Designing a minibinder against a Streptomyces AfsR/SARP family regulator

An arginine on a loop stands at one end of this site, with a largely hydrophobic helical surface stretching away from it. The target is an AfsR/SARP family transcriptional regulator from Streptomyces, possibly a single domain of it, and the binder is an 84-residue helical miniprotein.

Target sequence: PSAKEVLVTAPGGYVLCSGGGRCDVREFERLAGLGYRAMDGGDFAGAARQLGQALGLFSGVVLADVRAGVQVEMEVRRLEEGRLCALDQRIEADLRLGRHRELLAELTVLVARYRNHESLHAQFMLALHRSGRRGEA

Starting binder: SGEELEKKILKKAKKLMKKVLKFAEKQSDEDKEVDEDELMELLIEKLAISIELSKNDSSLSEDFKKMMDKMGMEIAEILAPFLN

Structure prediction before any mutation:
Amino acid sequence: PSAKEVLVTAPGGYVLCSGGGRCDVREFERLAGLGYRAMDGGDFAGAARQLGQALGLFSGVVLADVRAGVQVEMEVRRLEEGRLCALDQRIEADLRLGRHRELLAELTVLVARYRNHESLHAQFMLALHRSGRRGEA
Amino acid sequence: SGEELEKKILKKAKKLMKKVLKFAEKQSDEDKEVDEDELMELLIEKLAISIELSKNDSSLSEDFKKMMDKMGMEIAEILAPFLN
């Protein structure tokens, strides 16, 4: 796909279009920023909500293997890093809220998808520990 | 050697897949509550293999790592209905 088809100019910023999904990048960054500030302030319920809303903006978006020129590929990589950071922090907020059992289905998939993401593996281990009588994770 | 390490990891992964398939079959025949202890043990084994893959990333071939990623996703898909 061409660079214009992946990064589409819109009022106030741009929209990422990949894999049949669309993400308003400026709105993602605004919501994620609010979520990070909520985390810093100990408002874990607010953080989980705001980070969840931010992550919802990526619904249906595929970032892997985007090939549309170096500048677009660099921007997609930056956005993927931001998406993973928001995901990491949303899971952390959920753990702080005691939602470890309901995180297991998601974490099972995430550690398989992101084999080298140390934080997600640690979070899965913690969720397993808190969910089980064993404490073996 | 990297080939010996791949064989050991693969053996563990194949054993886990067999346990996962047996677990899923048992739950299909028993239509009430999920065996939480067995489910958690399977997830712990899955995590252990994932950690081993991560720790040895540079010693493993890309083809092997792709195979293990696919197997990990298959296990996750099989277990998902029993989580929550």

That arginine, the target's Arg115, forms salt bridges with the binder's Asp57 and Asp69. The binder's second helix (residues 36 to 57 at the interface) lies across the target's Leu104, Thr108, Phe124, Met125 and Leu128, while its third helix covers Ala105, Val109 and Ala112. All structures and binding effects here are computed, and none is measured. Each round edits the best design so far, the baseline. Edited residues are always the binder's, and their contact partners are the target's.

Round 1. The Ser50Ile+Asp63Lys variant, built from the starting design, is predicted to be much the weaker binder. Ser50 hydrogen-bonds to His121, which isoleucine cannot do, and Asp63 has no steady partner. The variant finds no reliable placement on the target, so contacts cannot tell us which edit matters.

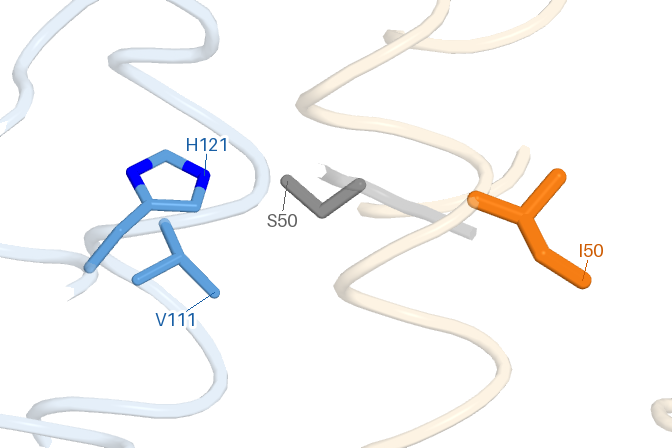
Ser50Ile, overlaid on the earlier pose, near Val111 and His121, with the old side chain gray, the new one orange and target residues blue. Only one of the repeated predictions is pictured each time, with dashes for its possible hydrogen bonds; a bond that most other predictions lack is treated as absent in the text.

Round 2. Leu43Ala+Ile44Phe boosts predicted affinity and becomes the baseline. Leu43 packs against Leu104, Thr108, Phe124 and Leu128, whereas alanine keeps only Leu128. Phe44, like the isoleucine, just grazes Leu128. Elsewhere, Ala80 reaches Ala105 and Leu83 reaches Thr108, while Ser50 loses its hydrogen bond. The helices may be settling differently, but the local contacts do not explain the gain.

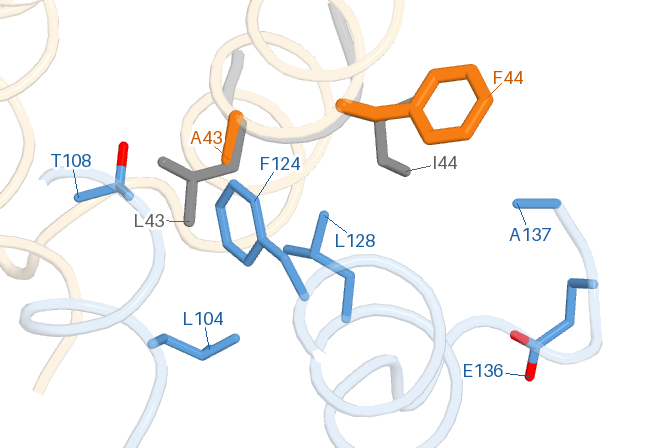
Leu43Ala+Ile44Phe with the target's Leu104, Thr108, Phe124 and Leu128.

Round 3. With Leu47Ala+Lys65Arg, the binder is expected to bind far less avidly, so the baseline stands. Leu47 lies against His121, Phe124, Met125 and Leu128, and alanine reaches only Phe124. Arg65 behaves like the lysine, resting on Arg115 despite their like charges. Lost packing at 47 is the likelier cause, although the edits are not separated.

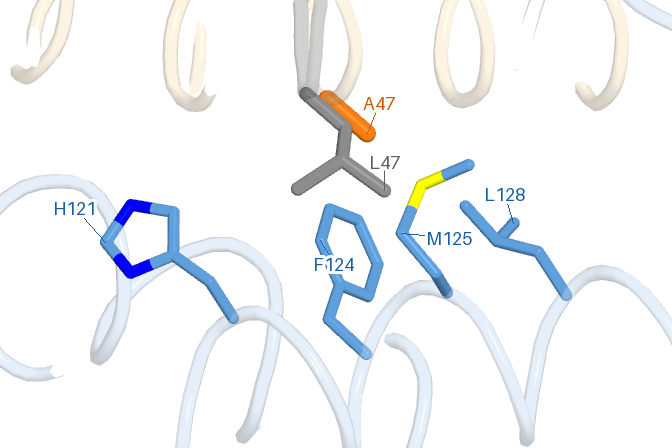
Leu47Ala with the target's His121, Phe124, Met125 and Leu128.

Round 4. The Leu47Glu+Leu53Phe variant comes out neither stronger nor weaker in the prediction and is set aside. Glutamate retains the leucine's packing partners and adds a hydrogen bond to His121, while Phe53 rests on Arg115 as Leu53 does. Reach seems to matter at 47, and the hydrogen bond may offset the cost of partly burying a charge.

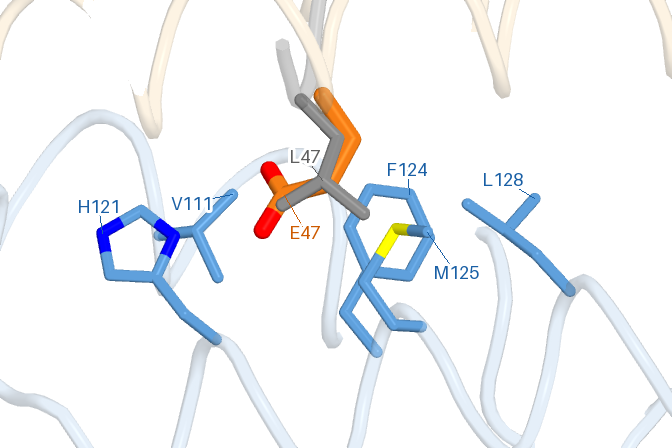
Leu47Glu with the target's His121, Phe124, Met125 and Leu128.

Round 5. Met40Lys+Asp57Glu severely compromises modelled affinity and is dropped. Met40 packs on Leu104, but lysine leaves it and only brushes Leu128 and Gly132. Glu57 keeps the Arg115 salt bridge and hydrogen-bonds to Asn116. Trading a hydrophobic contact for a positive charge beside an arginine-rich surface is a plausible cause, though the longer acid may contribute.

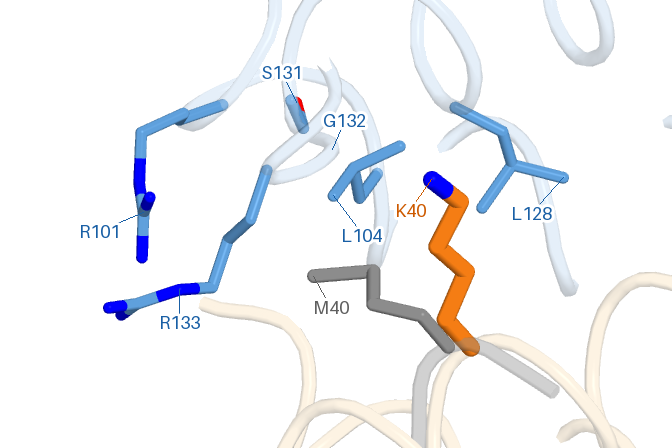
Met40Lys with the target's Arg101, Leu104, Leu128 and Gly132.

Round 6. With Ala43Met+Ser50His, predicted binding is much as before, and the baseline stays. Methionine extends beyond alanine's Leu128 contact to Leu104, Thr108 and Phe124. His50 packs on Val111 and Ala112, where serine hardly engages the target. However, Leu53, Met73 and Ala80 lose contacts with Arg115, Arg113 and Ala105, respectively, so the added bulk may simply redistribute the packing.

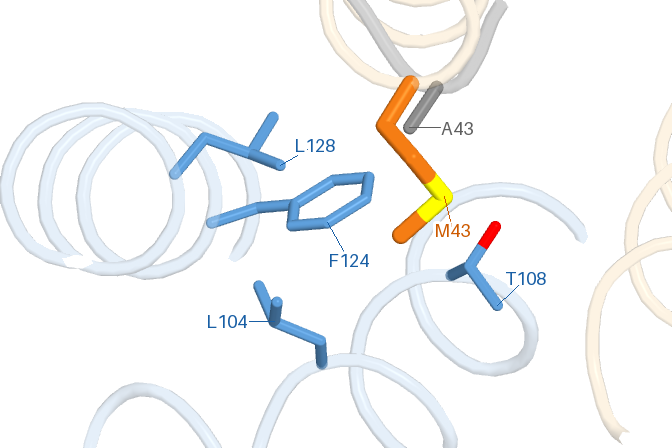
Ala43Met with the target's Leu104, Thr108, Phe124 and Leu128.

Round 7. The Leu47Ile+Asp57Ile variant is computed to be a far weaker binder and goes no further. Isoleucine at 57 cannot form the aspartate's salt bridge with Arg115, and at 47 it branches closer to the backbone than leucine, which could spoil the fit against Phe124 and Met125. No dependable pose emerges to test either idea.

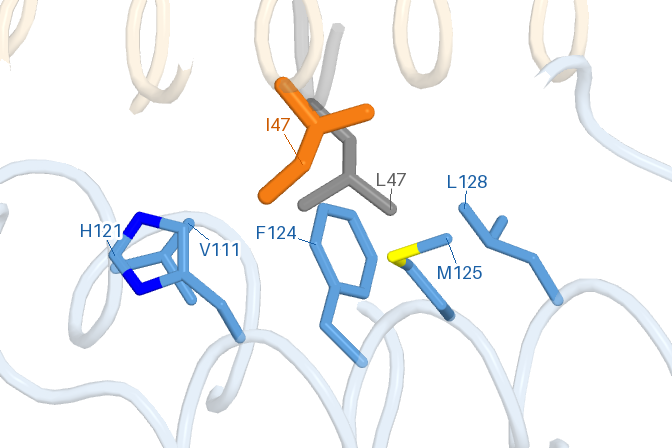
Leu47Ile with the target's Val111, His121, Phe124, Met125 and Leu128.

Round 8. Asp57Glu+Leu83Gly sharply reduces predicted affinity and is discarded. Again the complex is too uncertain to read. In the baseline, Asp57 pairs with Arg115, and Leu83, near the binder's C-terminus, covers Leu104, Ala105 and Thr108. Glycine has no side chain to offer that patch, but Glu57 has now appeared in two large losses and remains a suspect too.

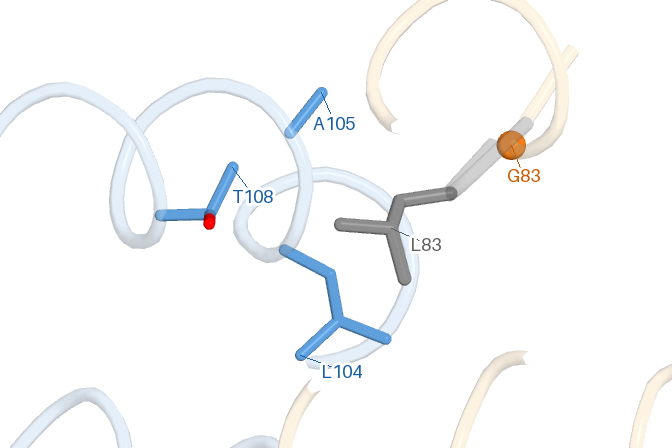
Leu83Gly, overlaid on the earlier pose, with the target's Leu104, Ala105 and Thr108.

Round 9. With Lys46Tyr+Ser50Ile, the binder is expected to bind more avidly, and this becomes the baseline. Tyrosine keeps the lysine's hydrogen bond to the Thr108 backbone and adds packing on Thr108, Val111 and Phe124. Ile50 packs on Val111 and Arg115, where serine only skims Val111 and His121. Together they probably bury the surface around Val111 better. Ser50Ile was also part of round 1's loss, so its companions evidently matter.

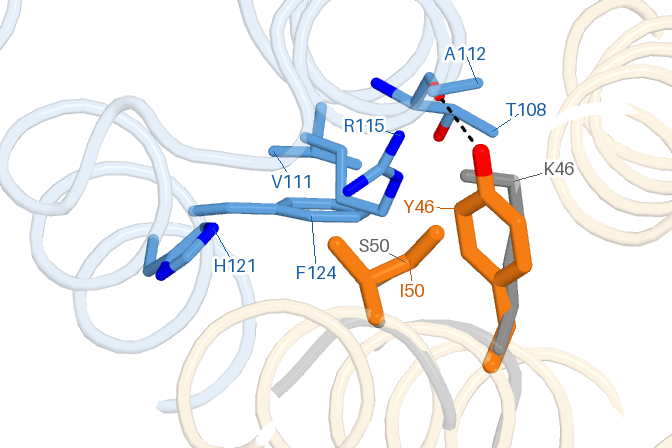
Lys46Tyr+Ser50Ile with the target's Thr108, Val111, Arg115, His121 and Phe124.

Round 10. The Phe82Leu+Leu83Phe variant is predicted to match the baseline and is not kept. Phe82 only grazes Arg101, and leucine there has no steady contact. Phe83 holds Leu104 and Ala105 but gives up Thr108, which Ala80 picks up. Either large hydrophobic side chain seems to serve at 83.

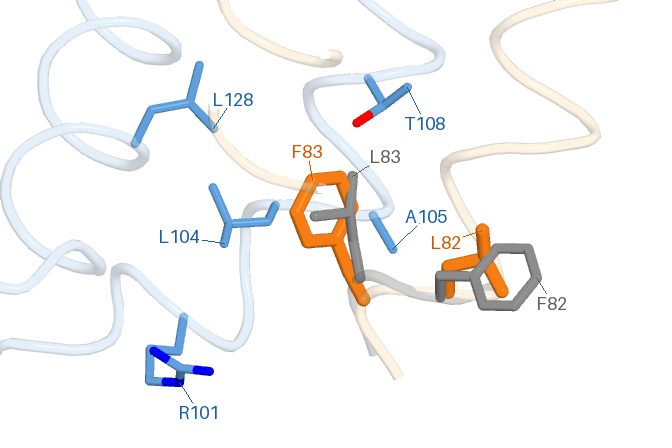
Phe82Leu+Leu83Phe with the target's Arg101, Leu104, Ala105 and Thr108.

Round 11. Asp69Glu+Gly72Phe leaves modelled affinity about where it is, and the baseline with it. Glu69 loses the aspartate's salt bridge and only skims Ala112 and Arg115. Phe72, for all its size, touches Ala112 as lightly as glycine does. This bridge looks dispensable, unless new packing by Leu47 on Val111 and Ile50 on Ala112 compensates.

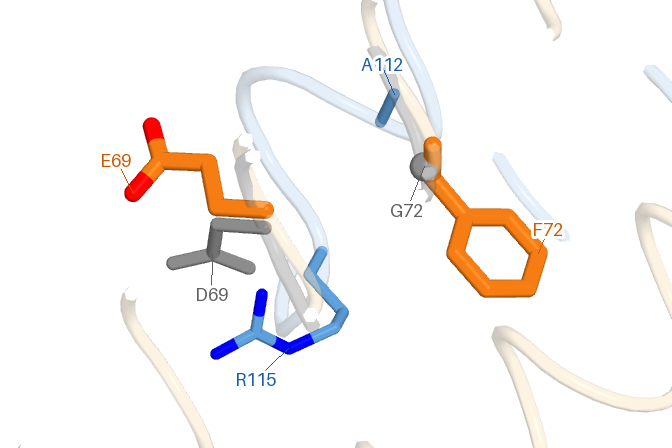
Asp69Glu+Gly72Phe with the target's Ala112 and Arg115.

Round 12. With Phe44Ile+Met67Glu, the binder is expected to bind about as before, so neither edit is retained. Phe44 now packs on Met125 and Leu128, while isoleucine makes only glancing contact with Leu128. Neither residue at 67 engages the target steadily. The ring at 44 therefore appears to contribute little in this baseline.

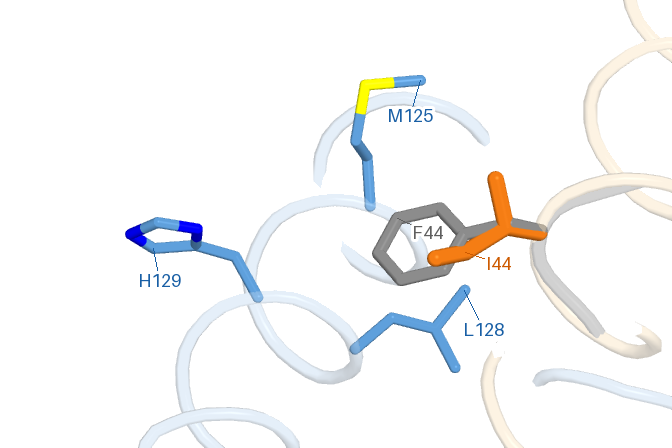
Phe44Ile with the target's Met125, Leu128 and His129.

Round 13. The Ala43Asp+Gly72Ser variant is no stronger or weaker by prediction, and the baseline holds. Aspartate keeps alanine's Leu128 contact, adds Phe124 and hydrogen-bonds to Thr108, which may pay for placing an acid among hydrophobic residues. Ser72, like glycine, scarcely meets Ala112.

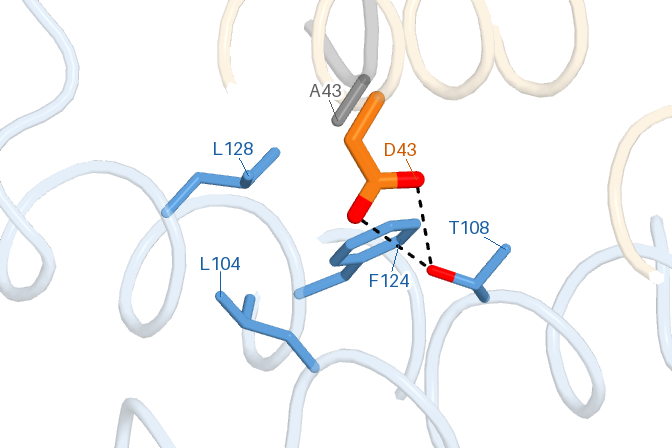
Ala43Asp with the target's Leu104, Thr108, Phe124 and Leu128.

Round 14. Met40Phe+Leu83Ser cuts predicted affinity heavily and is dropped. Phe40 keeps methionine's Leu104 contact and adds Ser131, but Ser83 retains only Ala105, losing Leu104 and Thr108. Further along, Asp57 loses the baseline's hydrogen bond to Asn116. As in round 8, a small residue at 83 accompanies a large loss, suggesting that this patch needs covering, although Phe40 may share the blame.

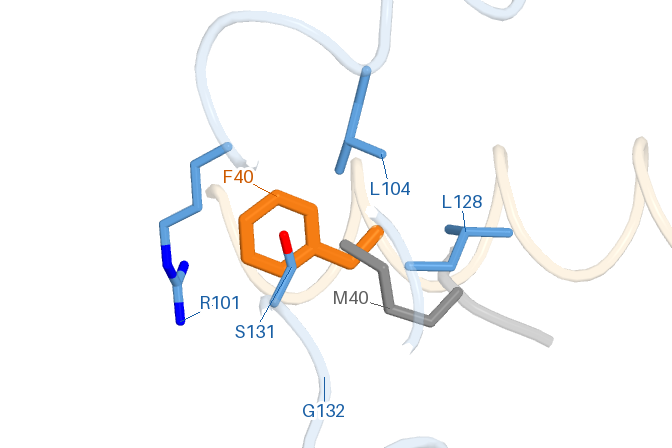
Met40Phe with the target's Arg101, Leu104, Leu128 and Ser131.

Round 15. With Phe44Leu+Leu47Thr, modelled binding is less avid, and the baseline stays. Leu44 preserves the ring's contacts with Met125 and Leu128 and adds Glu136. Thr47 keeps Phe124 and Met125 but, unlike leucine, falls short of His121. Since 44 tolerates isoleucine, the shorter, polar side chain at 47 is the likelier cause.

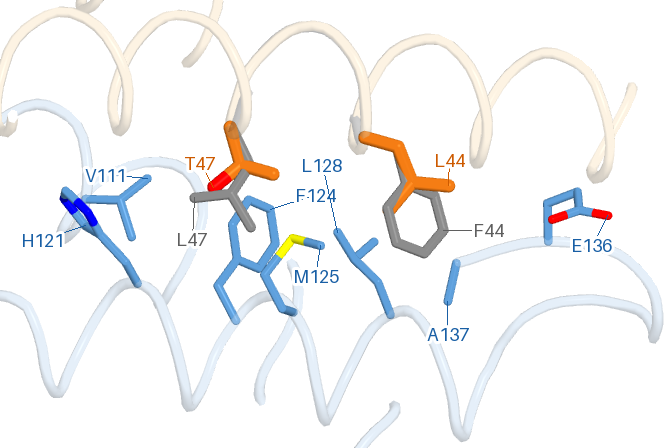
Phe44Leu+Leu47Thr with the target's His121, Phe124, Met125, Leu128 and Glu136.

Round 16. The Leu53Val+Leu83Phe variant is predicted to bind about as well as the baseline and does not replace it. Valine still rests on Arg115, and Phe83 again covers Leu104 and Ala105 without leucine's Thr108 contact. Both positions seem to accept some variation in hydrophobic shape.

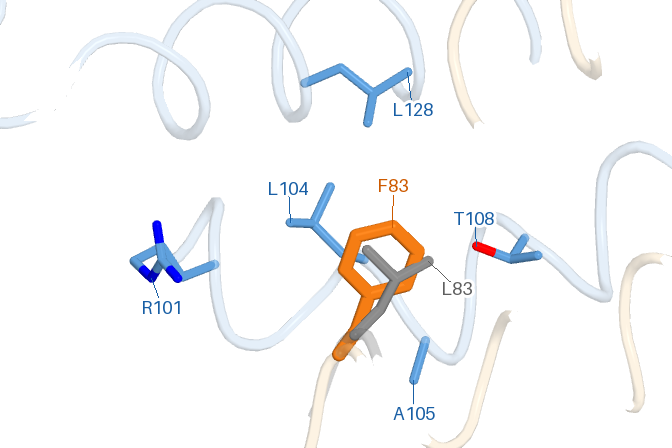
Leu83Phe with the target's Arg101, Leu104, Ala105 and Thr108.

The best design overall is that of round 9, carrying Leu43Ala+Ile44Phe+Lys46Tyr+Ser50Ile. It is predicted to bind far better than the starting design, with a confidently modelled interface.

Final binder: SGEELEKKILKKAKKLMKKVLKFAEKQSDEDKEVDEDELMELAFEYLAIIIELSKNDSSLSEDFKKMMDKMGMEIAEILAPFLN

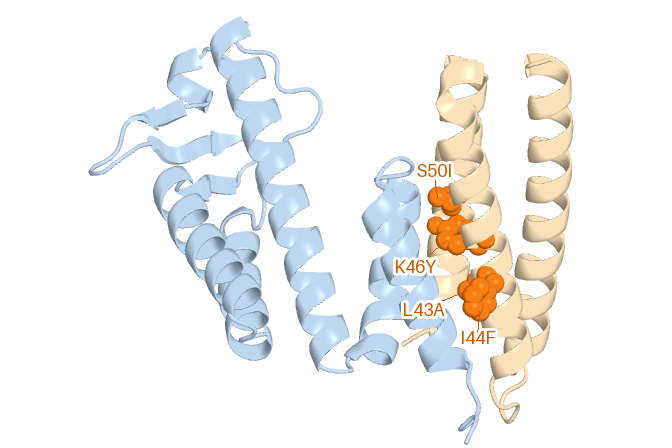
The final complex, with the target pale blue, the binder pale orange and the side chains that differ from the start as orange spheres.

Since the edits come in pairs, preferences at single positions are inferences. The predictions favor a continuous hydrophobic face on the binder's second helix. Tyr46 supplies a ring and a hydrogen bond at the target's Thr108, Ile50 covers Val111, and position 47 needs leucine's reach toward His121, Phe124 and Met125. Glutamate can stand in at 47, whereas alanine, threonine and isoleucine appear only in variants predicted to be weaker.

Around the target's Leu104, the predictions favor methionine at binder position 40 and leucine or phenylalanine at 83, and argue against glycine or serine at 83. At the other end they favor keeping Asp57 against the target's Arg115 and Asn116, since every variant replacing it suffers a large predicted loss, even with glutamate. Binder positions 43, 44, 53, 69 and 72 are more forgiving, and extra bulk at 43 or 72 brings no evident gain in the pairs tried.